# Designing a minibinder against SecB

The target is the protein-export chaperone SecB from Bacillota.

Target sequence: MNIIMEFKSFRVISVDYKVENQNEDTNLDINEDEENDIANLRLNAGFSDIDDNGNAQLQLELNVKDSGDDFLRTIKLSVIGLFKFNEFENKDYTEKILRENGTAILMPYIRSYLSTLTGFDNSTDHLLLPTINVSAMFENE

Starting binder sequence: MPKFKWDFELSVDILGKNFGEPPKDFEYEFKKGDEEYEVYYKKGDDGRPKIKVDKKASPEVEKELRKESERIARIFQ

A model of the two together, with the target as the first chain:
Amino acid sequence: MNIIMEFKSFRVISVDYKVENQNEDTNLDINEDEENDIANLRLNAGFSDIDDNGNAQLQLELNVKDSGDDFLRTIKLSVIGLFKFNEFENKDYTEKILRENGTAILMPYIRSYLSTLTGFDNSTDHLLLPTINVSAMFENE
Amino acid sequence: MPKFKWDFELSVDILGKNFGEPPKDFEYEFKKGDEEYEVYYKKGDDGRPKIKVDKKASPEVEKELRKESERIARIFQ
């Protein structure tokens, strides 16, 4: 088994979950069929260099803003994955592996965490990210 | 504390709250030079993307907008 990169662990760096009352007296002007059914999704990925011992880190940050009948919600979630390369002479290749494989390893954690956070709050809507195609994230690199 | 190179960013407005399925419609901002365009993407009845932009764009910019819109759509598939 020739594994070039090992996933060693991950850490949740921060979680910020805020809900505000959107209808602080009224939502009077709009009939109920005209909901604001928009969710803003922002995803950022940051990659460390690979150090002299083959260690590297990848950080994913997810920001979601959405609303419902009586709430405005902001969610910020940041996680870091810790990885170790067994071979790292070819810098271009190892950076590609960290970006693509590392992100593919961490994305399910982000997806599950968002689902858990929003599922625990029965006063708002449950959110589940769609499956993310990680190779499409990095097509122009 | 390692230094991070933050070279991936995606920011989109997804229309409809059911994230569990591929988004039907989304919008995002596209920047080219000094111009910013609001791009609206909808999957058409024939399966082809329909793209609307908030202001007139050159044929070159429209080609780039279509390529980016299709990449964003692939990210969610």

All structures and binding outcomes here are computed predictions, not measurements.

## 1. Phe4Asn + Trp6Gln + Phe8Ile

Three aromatic binder residues are replaced. Phe4 lies against SecB Gly46 to Ser48, Gln57 to Gln59 and Ile80; Trp6 covers SecB Asn44 to Gly46, Gln59 and Glu61; Phe8 meets SecB Leu43, Ala45, Met137 and Phe138.

Swapped into the starting design, these edits impair predicted binding and are dropped. No reliable pose emerges. Losing so much flat nonpolar surface is a plausible cause, though no single edit can be blamed.

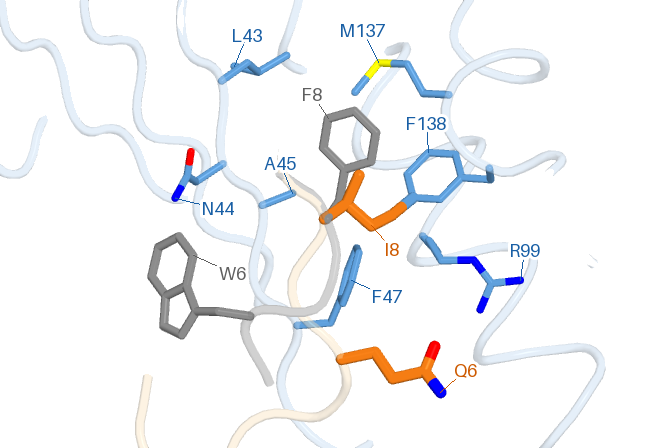
Phe8Ile and Trp6Gln, with old side chains gray, new ones orange and SecB residues, including Leu43, Asn44, Ala45 and Phe138, blue. The close-ups each come from a single predicted structure, whose polar contacts are dashed; the text goes by what most predictions agree on, which may be fewer bonds.

## 2. Ser11Glu

Ser11, on the binder's first strand, only grazes SecB Asn40, Leu41 and Arg42. Introduce glutamate and the result is an improvement in predicted binding, making this candidate the working design.

Glu11 hydrogen-bonds to SecB Asn40 and rests against the target's Arg42. Its length and negative charge probably suit this polar, basic patch.

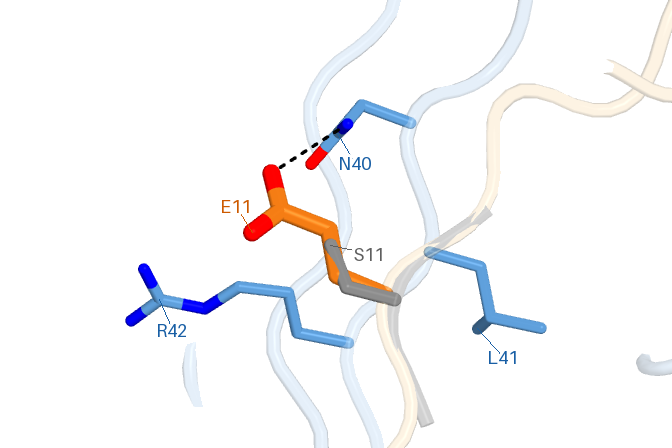
Ser11Glu beside SecB Asn40, Leu41 and Arg42.

## 3. Asp7Leu + Phe8Trp + Arg71Met

Binder Asp7 touches SecB Ala45 and Phe47 and forms a salt bridge with SecB Arg99. Binder Phe8 sits among the target's Leu43, Met137 and Phe138, and binder Arg71 hydrogen-bonds to that methionine's backbone.

These edits are expected to lower affinity sharply and are discarded. The complex cannot be modelled with confidence, so crowding by tryptophan and loss of polar anchors remain conjectures.

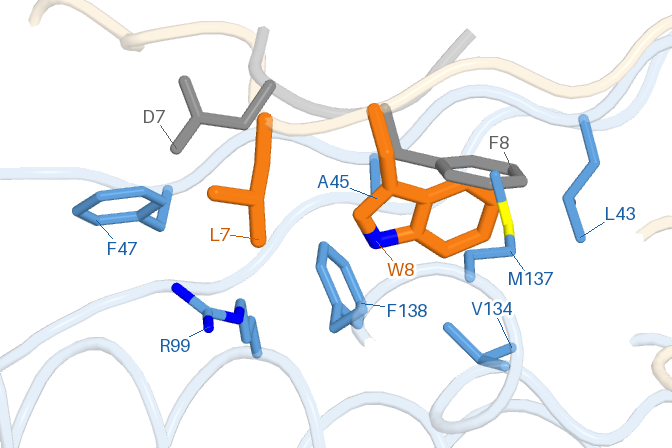
Phe8Trp and Asp7Leu near SecB Leu43, Phe47, Arg99, Met137 and Phe138.

## 4. Ile14Phe + Asp25Glu

Binder Ile14 pairs its backbone with SecB Ala39 and leans on SecB Leu41; binder Asp25 has no lasting target contact. After both edits, the binder is predicted to bind tighter, and both are kept.

Phe14 retains the same partners, and Glu25 stays off the interface. The ring may cover the target's leucine better, but the contacts do not explain the gain.

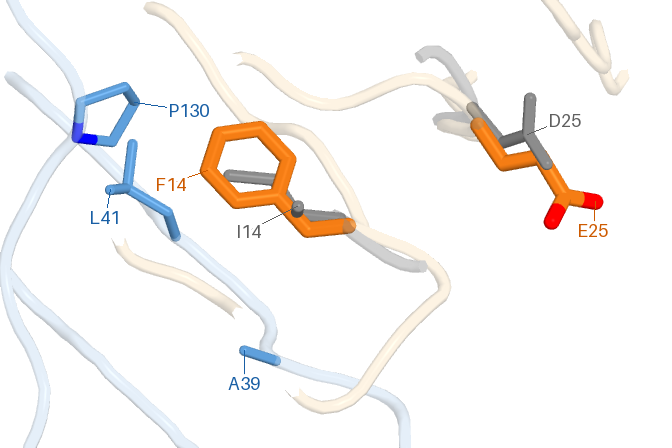
Ile14Phe and Asp25Glu, shown with SecB Ala39, Leu41 and Pro130.

## 5. Ala57Pro

Ala57 lies in a binder loop that does not engage SecB. The modelled interaction with the proline variant is essentially unaffected, and alanine stays. Proline finds no partner either, which probably accounts for the indifference.

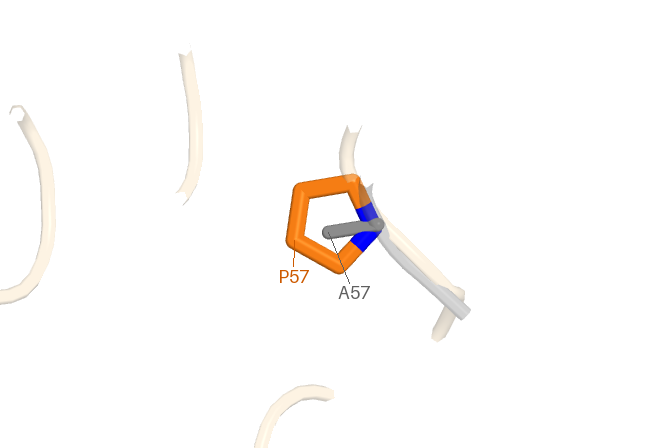
Ala57Pro, with no SecB residue near enough to draw.

## 6. Phe8Val + Glu9Asp + Asp13Ile + Phe19Leu

On the binder's first strand, Phe8 occupies its nonpolar site, Glu9 brushes SecB Leu43 and Asn44, and Asp13 touches SecB Ile38 and hydrogen-bonds to SecB Asn40. In the following loop, Phe19 contacts SecB Ala39 and Leu127 to Leu129.

Placed in the working design, the edits weaken predicted binding and are set aside. Asp9 gains a salt bridge to SecB Arg42, but Val8 loses SecB Leu43 and Met137, Ile13 lacks the hydrogen bond, and Leu19 reaches only SecB Leu127. Together, the losses may outweigh the new bridge.

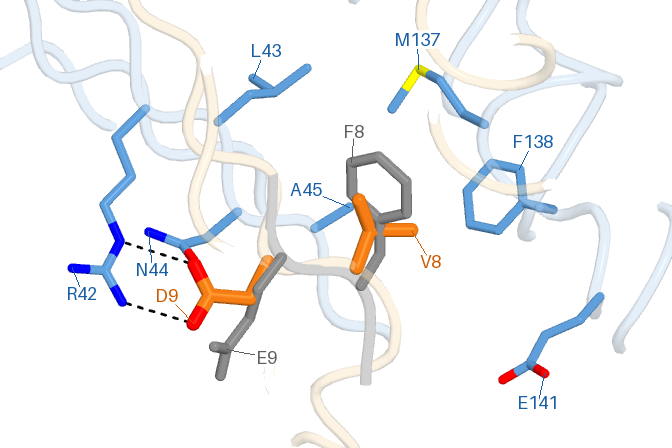
Phe8Val and Glu9Asp near SecB Arg42 to Ala45, Met137 and Phe138.

## 7. Asp7Pro + Phe19Leu + Gly20Ser

In the binder's loops, Asp7 pairs with SecB Arg99, Phe19 covers SecB Ala39 and Leu127 to Leu129, and Gly20 makes a backbone hydrogen bond with SecB Leu128. Make these edits and computed binding improves, so all three join the working design.

Pro7 gives up the salt bridge and rests on SecB Phe47. Leu19 fits against SecB Ala39, Val64 and Leu127, while Ser20 bonds to the backbone of SecB Leu128. A stiffer approach to the strand or a better-seated loop could be responsible.

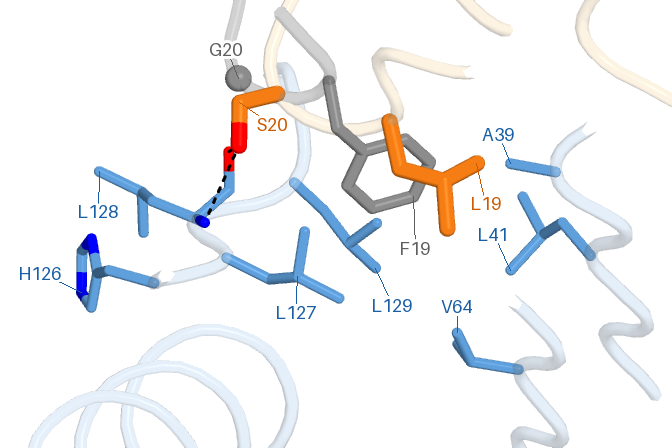
Phe19Leu and Gly20Ser near SecB Ala39, Val64 and His126 to Leu129.

## 8. Leu10Phe + Lys17Ala + Pro22Ala

Binder Leu10 pairs its backbone with SecB Leu43, binder Lys17 lies along SecB Asp37 and Ile38, and binder Pro22 meets SecB Pro130. These edits are expected to lower affinity greatly and are not kept.

Phe10 and Ala17 preserve their positions' contacts, but Ala22 hardly reaches SecB Pro130, and the binder's N-terminus loses some packing. These modest changes do not fully explain so large a drop.

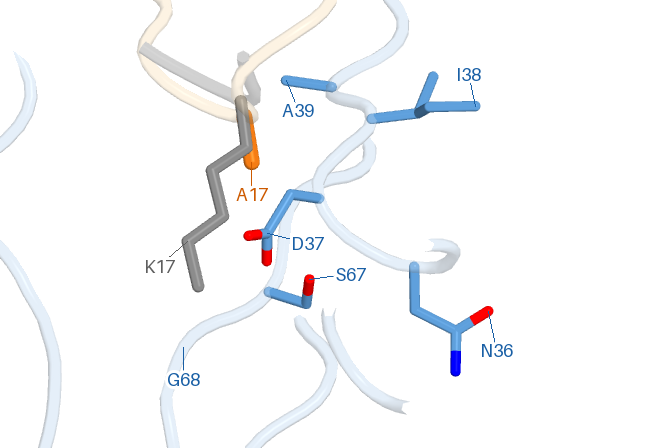
Lys17Ala near SecB Asn36 to Ala39, Ser67 and Gly68.

## 9. Leu10Lys + Arg71Trp + Arg74Pro

Binder Leu10 pairs with SecB Leu43. On the binder's helix, Arg71 hydrogen-bonds to the backbone of SecB Ala136 and Met137, and Arg74 forms a salt bridge with SecB Glu139.

After these edits, the binder is predicted to bind far more loosely, and the working design stands. No dependable pose is found. Proline may disrupt the helix, and lysine may put charge where a nonpolar group is preferred.

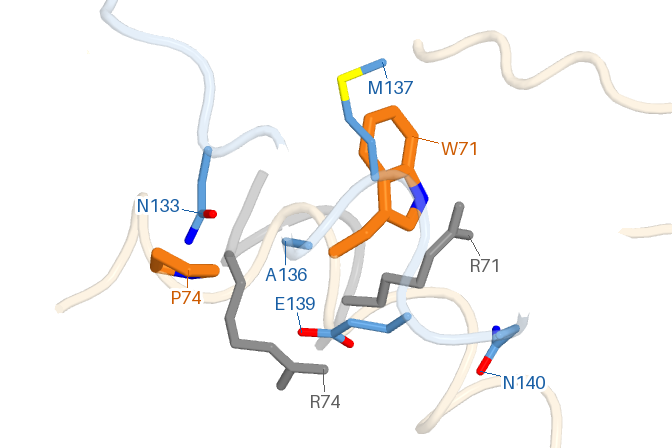
Arg71Trp and Arg74Pro, laid onto the earlier pose, near SecB Asn133, Ala136, Met137 and Glu139.

## 10. Pro7Trp + Glu9Leu + Ser20Asn + Arg74Ala

The four outgoing binder residues contact SecB Phe47, Asn44, Leu128 and Glu139, respectively. The predicted interaction with this variant is about the same, and it is not adopted.

Trp7 keeps SecB Phe47, Leu9 reaches the site around SecB Leu43, Met137 and Phe138, and Asn20 adds a bond to the backbone of SecB His126. However, Ala74 has no salt bridge, and binder Phe8 loses its pairing with SecB Ala45. Gains and losses may cancel.

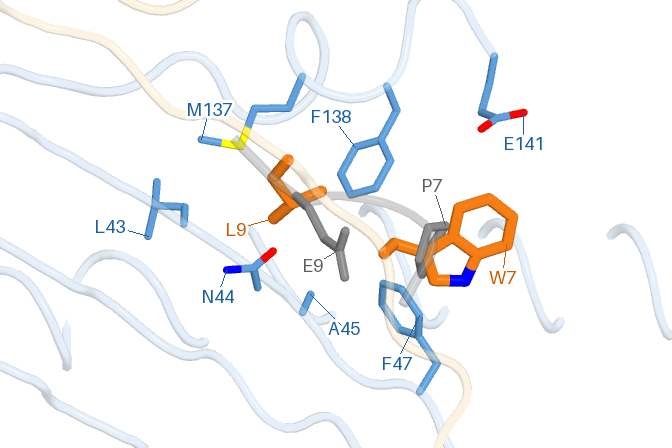
Glu9Leu and Pro7Trp near SecB Leu43 to Ala45, Phe47, Met137 and Phe138.

## 11. Phe8Val + Glu9Asp + Leu19Met

Binder Phe8 contacts SecB Leu43, Ala45, Met137 and Phe138; binder Glu9 touches SecB Asn44; binder Leu19 spans SecB Ala39, Val64 and Leu127. Swapped into the working design, the edits impair computed binding and are dropped.

Val8 loses SecB Leu43, while Asp9 bonds to SecB Arg42 and Asn44. Met19 retains only SecB Ala39, and nearby binder residues Lys17 and Pro22 lose contacts, suggesting that the flexible methionine seats this loop poorly.

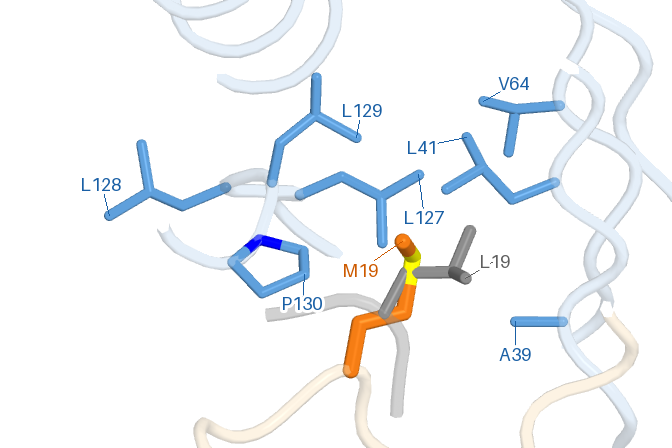
Leu19Met near SecB Ala39, Val64 and Leu127 to Pro130.

## 12. Lys5Arg + Lys43Leu

Binder Lys5 pairs its backbone with SecB Phe47, whereas binder Lys43 has no persistent partner on the target. Introduce both edits and there is no clear shift in predicted binding, so neither is kept.

Arg5 adds salt bridges to SecB Asp49 and Glu95, and the new leucine stays clear of the target. Surface salt bridges often barely repay the cost of displacing water, which may apply here.

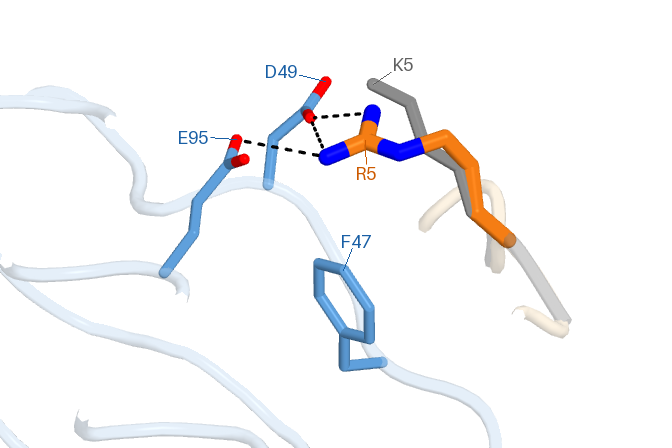
Lys5Arg beside SecB Phe47, Asp49 and Glu95.

## 13. Phe8Val + Glu9Asp + Glu21Gln + Ala73Phe

Binder Phe8 and Glu9 start with the same contacts as in candidate 11. Binder Glu21 skims SecB Pro130, and Ala73, on the binder's helix, has no stable target contact. These edits are expected to raise affinity, and all four are carried forward.

Val8 contacts SecB Ala45, Met137 and Phe138. Asp9 again makes a salt bridge to SecB Arg42 and a hydrogen bond to SecB Asn44. Unlike candidates 6 and 11, this one leaves binder position 19 alone, which may let those polar bonds pay off. Gln21 and Phe73 gain no target contacts but could help indirectly, so the credit cannot be assigned.

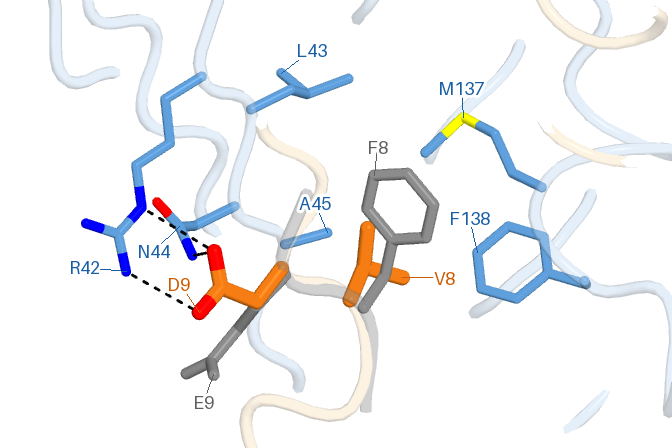
Phe8Val and Glu9Asp beside SecB Arg42 to Ala45, Met137 and Phe138.

## 14. Pro2His + Leu19Ile + Ile75Trp

Binder Pro2 scarcely reaches SecB Gln57, and binder Leu19 holds SecB Ala39, Val64 and Leu127. Binder Ile75 lies on SecB Ala136 and Met137, with a backbone bond to SecB Asn133.

After these edits, the binder is expected to bind much more loosely, and none is retained. His2 gains contacts, including SecB Ser48 and Asp51, and Trp75 adds SecB Leu43, but Ile19 keeps only SecB Ala39. Isoleucine's branching may fit that site badly, or tryptophan may crowd its neighbours.

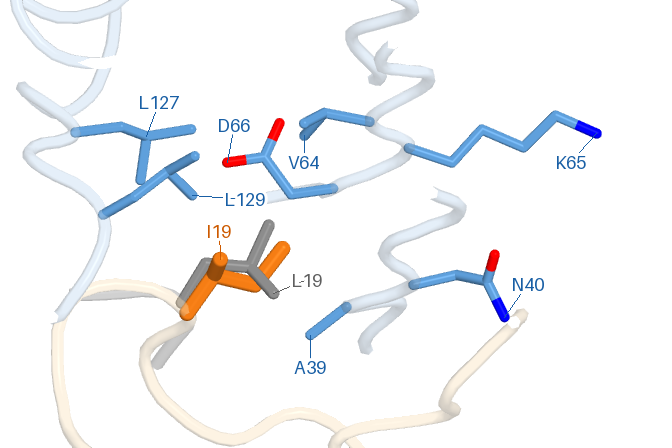
Leu19Ile near SecB Ala39, Val64, Leu127 and Leu129.

## 15. Phe76Arg

Phe76, near the end of the binder's helix, rests on SecB Leu41 and Ile132. The predicted interaction with the arginine variant suffers severely, and phenylalanine stays.

Arg76 finds no lasting partner, and the binder shifts on the target. This nonpolar patch probably cannot compensate for burying a charge.

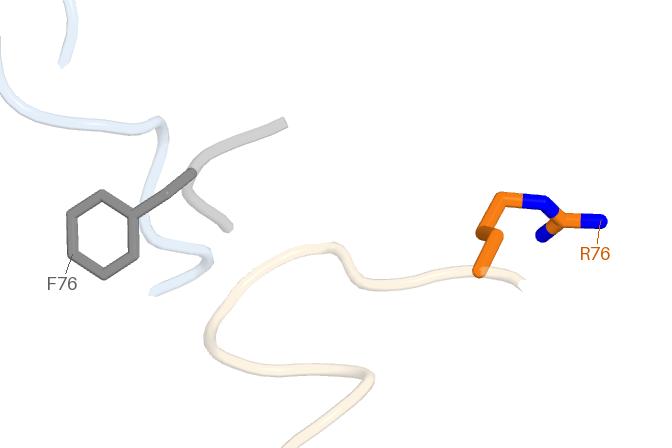
Phe76Arg, with the old binder laid onto the new pose and no SecB residue near enough to draw.

## 16. Trp6Phe

Binder Trp6 stretches from SecB Asn44, Ala45 and Gly46 across to SecB Gln59 and Glu61. Swapped into the working design, phenylalanine greatly impairs predicted binding and is rejected.

Phe6 keeps the first group of partners but loses the second. The larger indole ring appears necessary to span both target strands.

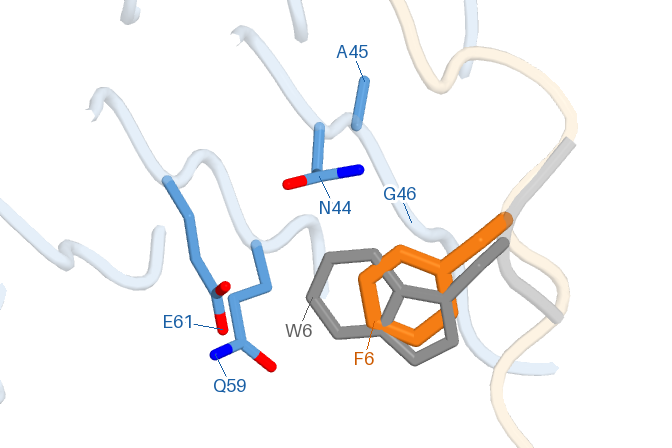
Trp6Phe beside SecB Asn44 to Gly46, Gln59 and Glu61.

## What SecB asks of a binder

Candidate 13 is the best overall, with far better predicted binding than the start and a confidently modelled interface. It carries Asp7Pro + Phe8Val + Glu9Asp + Ser11Glu + Ile14Phe + Phe19Leu + Gly20Ser + Glu21Gln + Asp25Glu + Ala73Phe.

Final binder sequence: MPKFKWPVDLEVDFLGKNLSQPPKEFEYEFKKGDEEYEVYYKKGDDGRPKIKVDKKASPEVEKELRKESERIFRIFQ

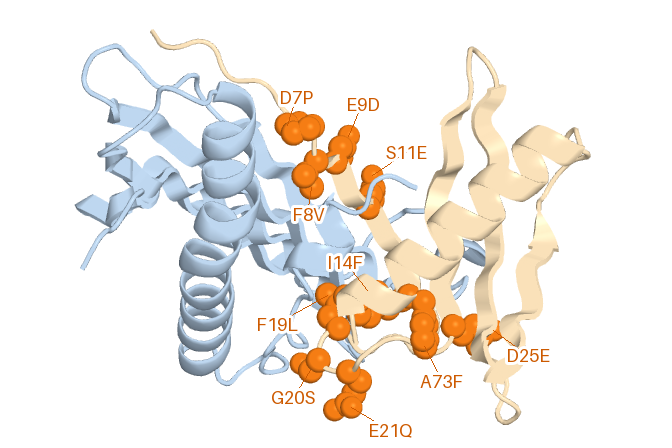
The final complex, with SecB pale blue, the binder pale orange and side chains that differ from the start as orange spheres.

The predictions favor a binder strand, positions 8 to 14, that pairs its backbone with SecB Ala39 to Ala45 and has aromatic anchors nearby. Single edits give the clearest preferences: tryptophan at binder position 6 to span two target strands, glutamate at 11 to face SecB Asn40 and Arg42, and phenylalanine at 76 to cover SecB Leu41 and Ile132.

Combined edits suggest, less firmly, nonpolar side chains at binder positions 8, 14 and 75, aspartate at 9, and leucine at 19 reaching SecB Val64 and Leu127. They also argue for caution with the binder's Leu10 and Arg71, which are replaced only in candidates predicted to fare far worse.

The predictions disfavor stripping the binder's N-terminal aromatics, shrinking Trp6, putting arginine at 76 and, tentatively, using methionine or isoleucine at 19. Extra peripheral salt bridges bring no clear predicted gain, so preserving the fit of the nonpolar anchors comes first.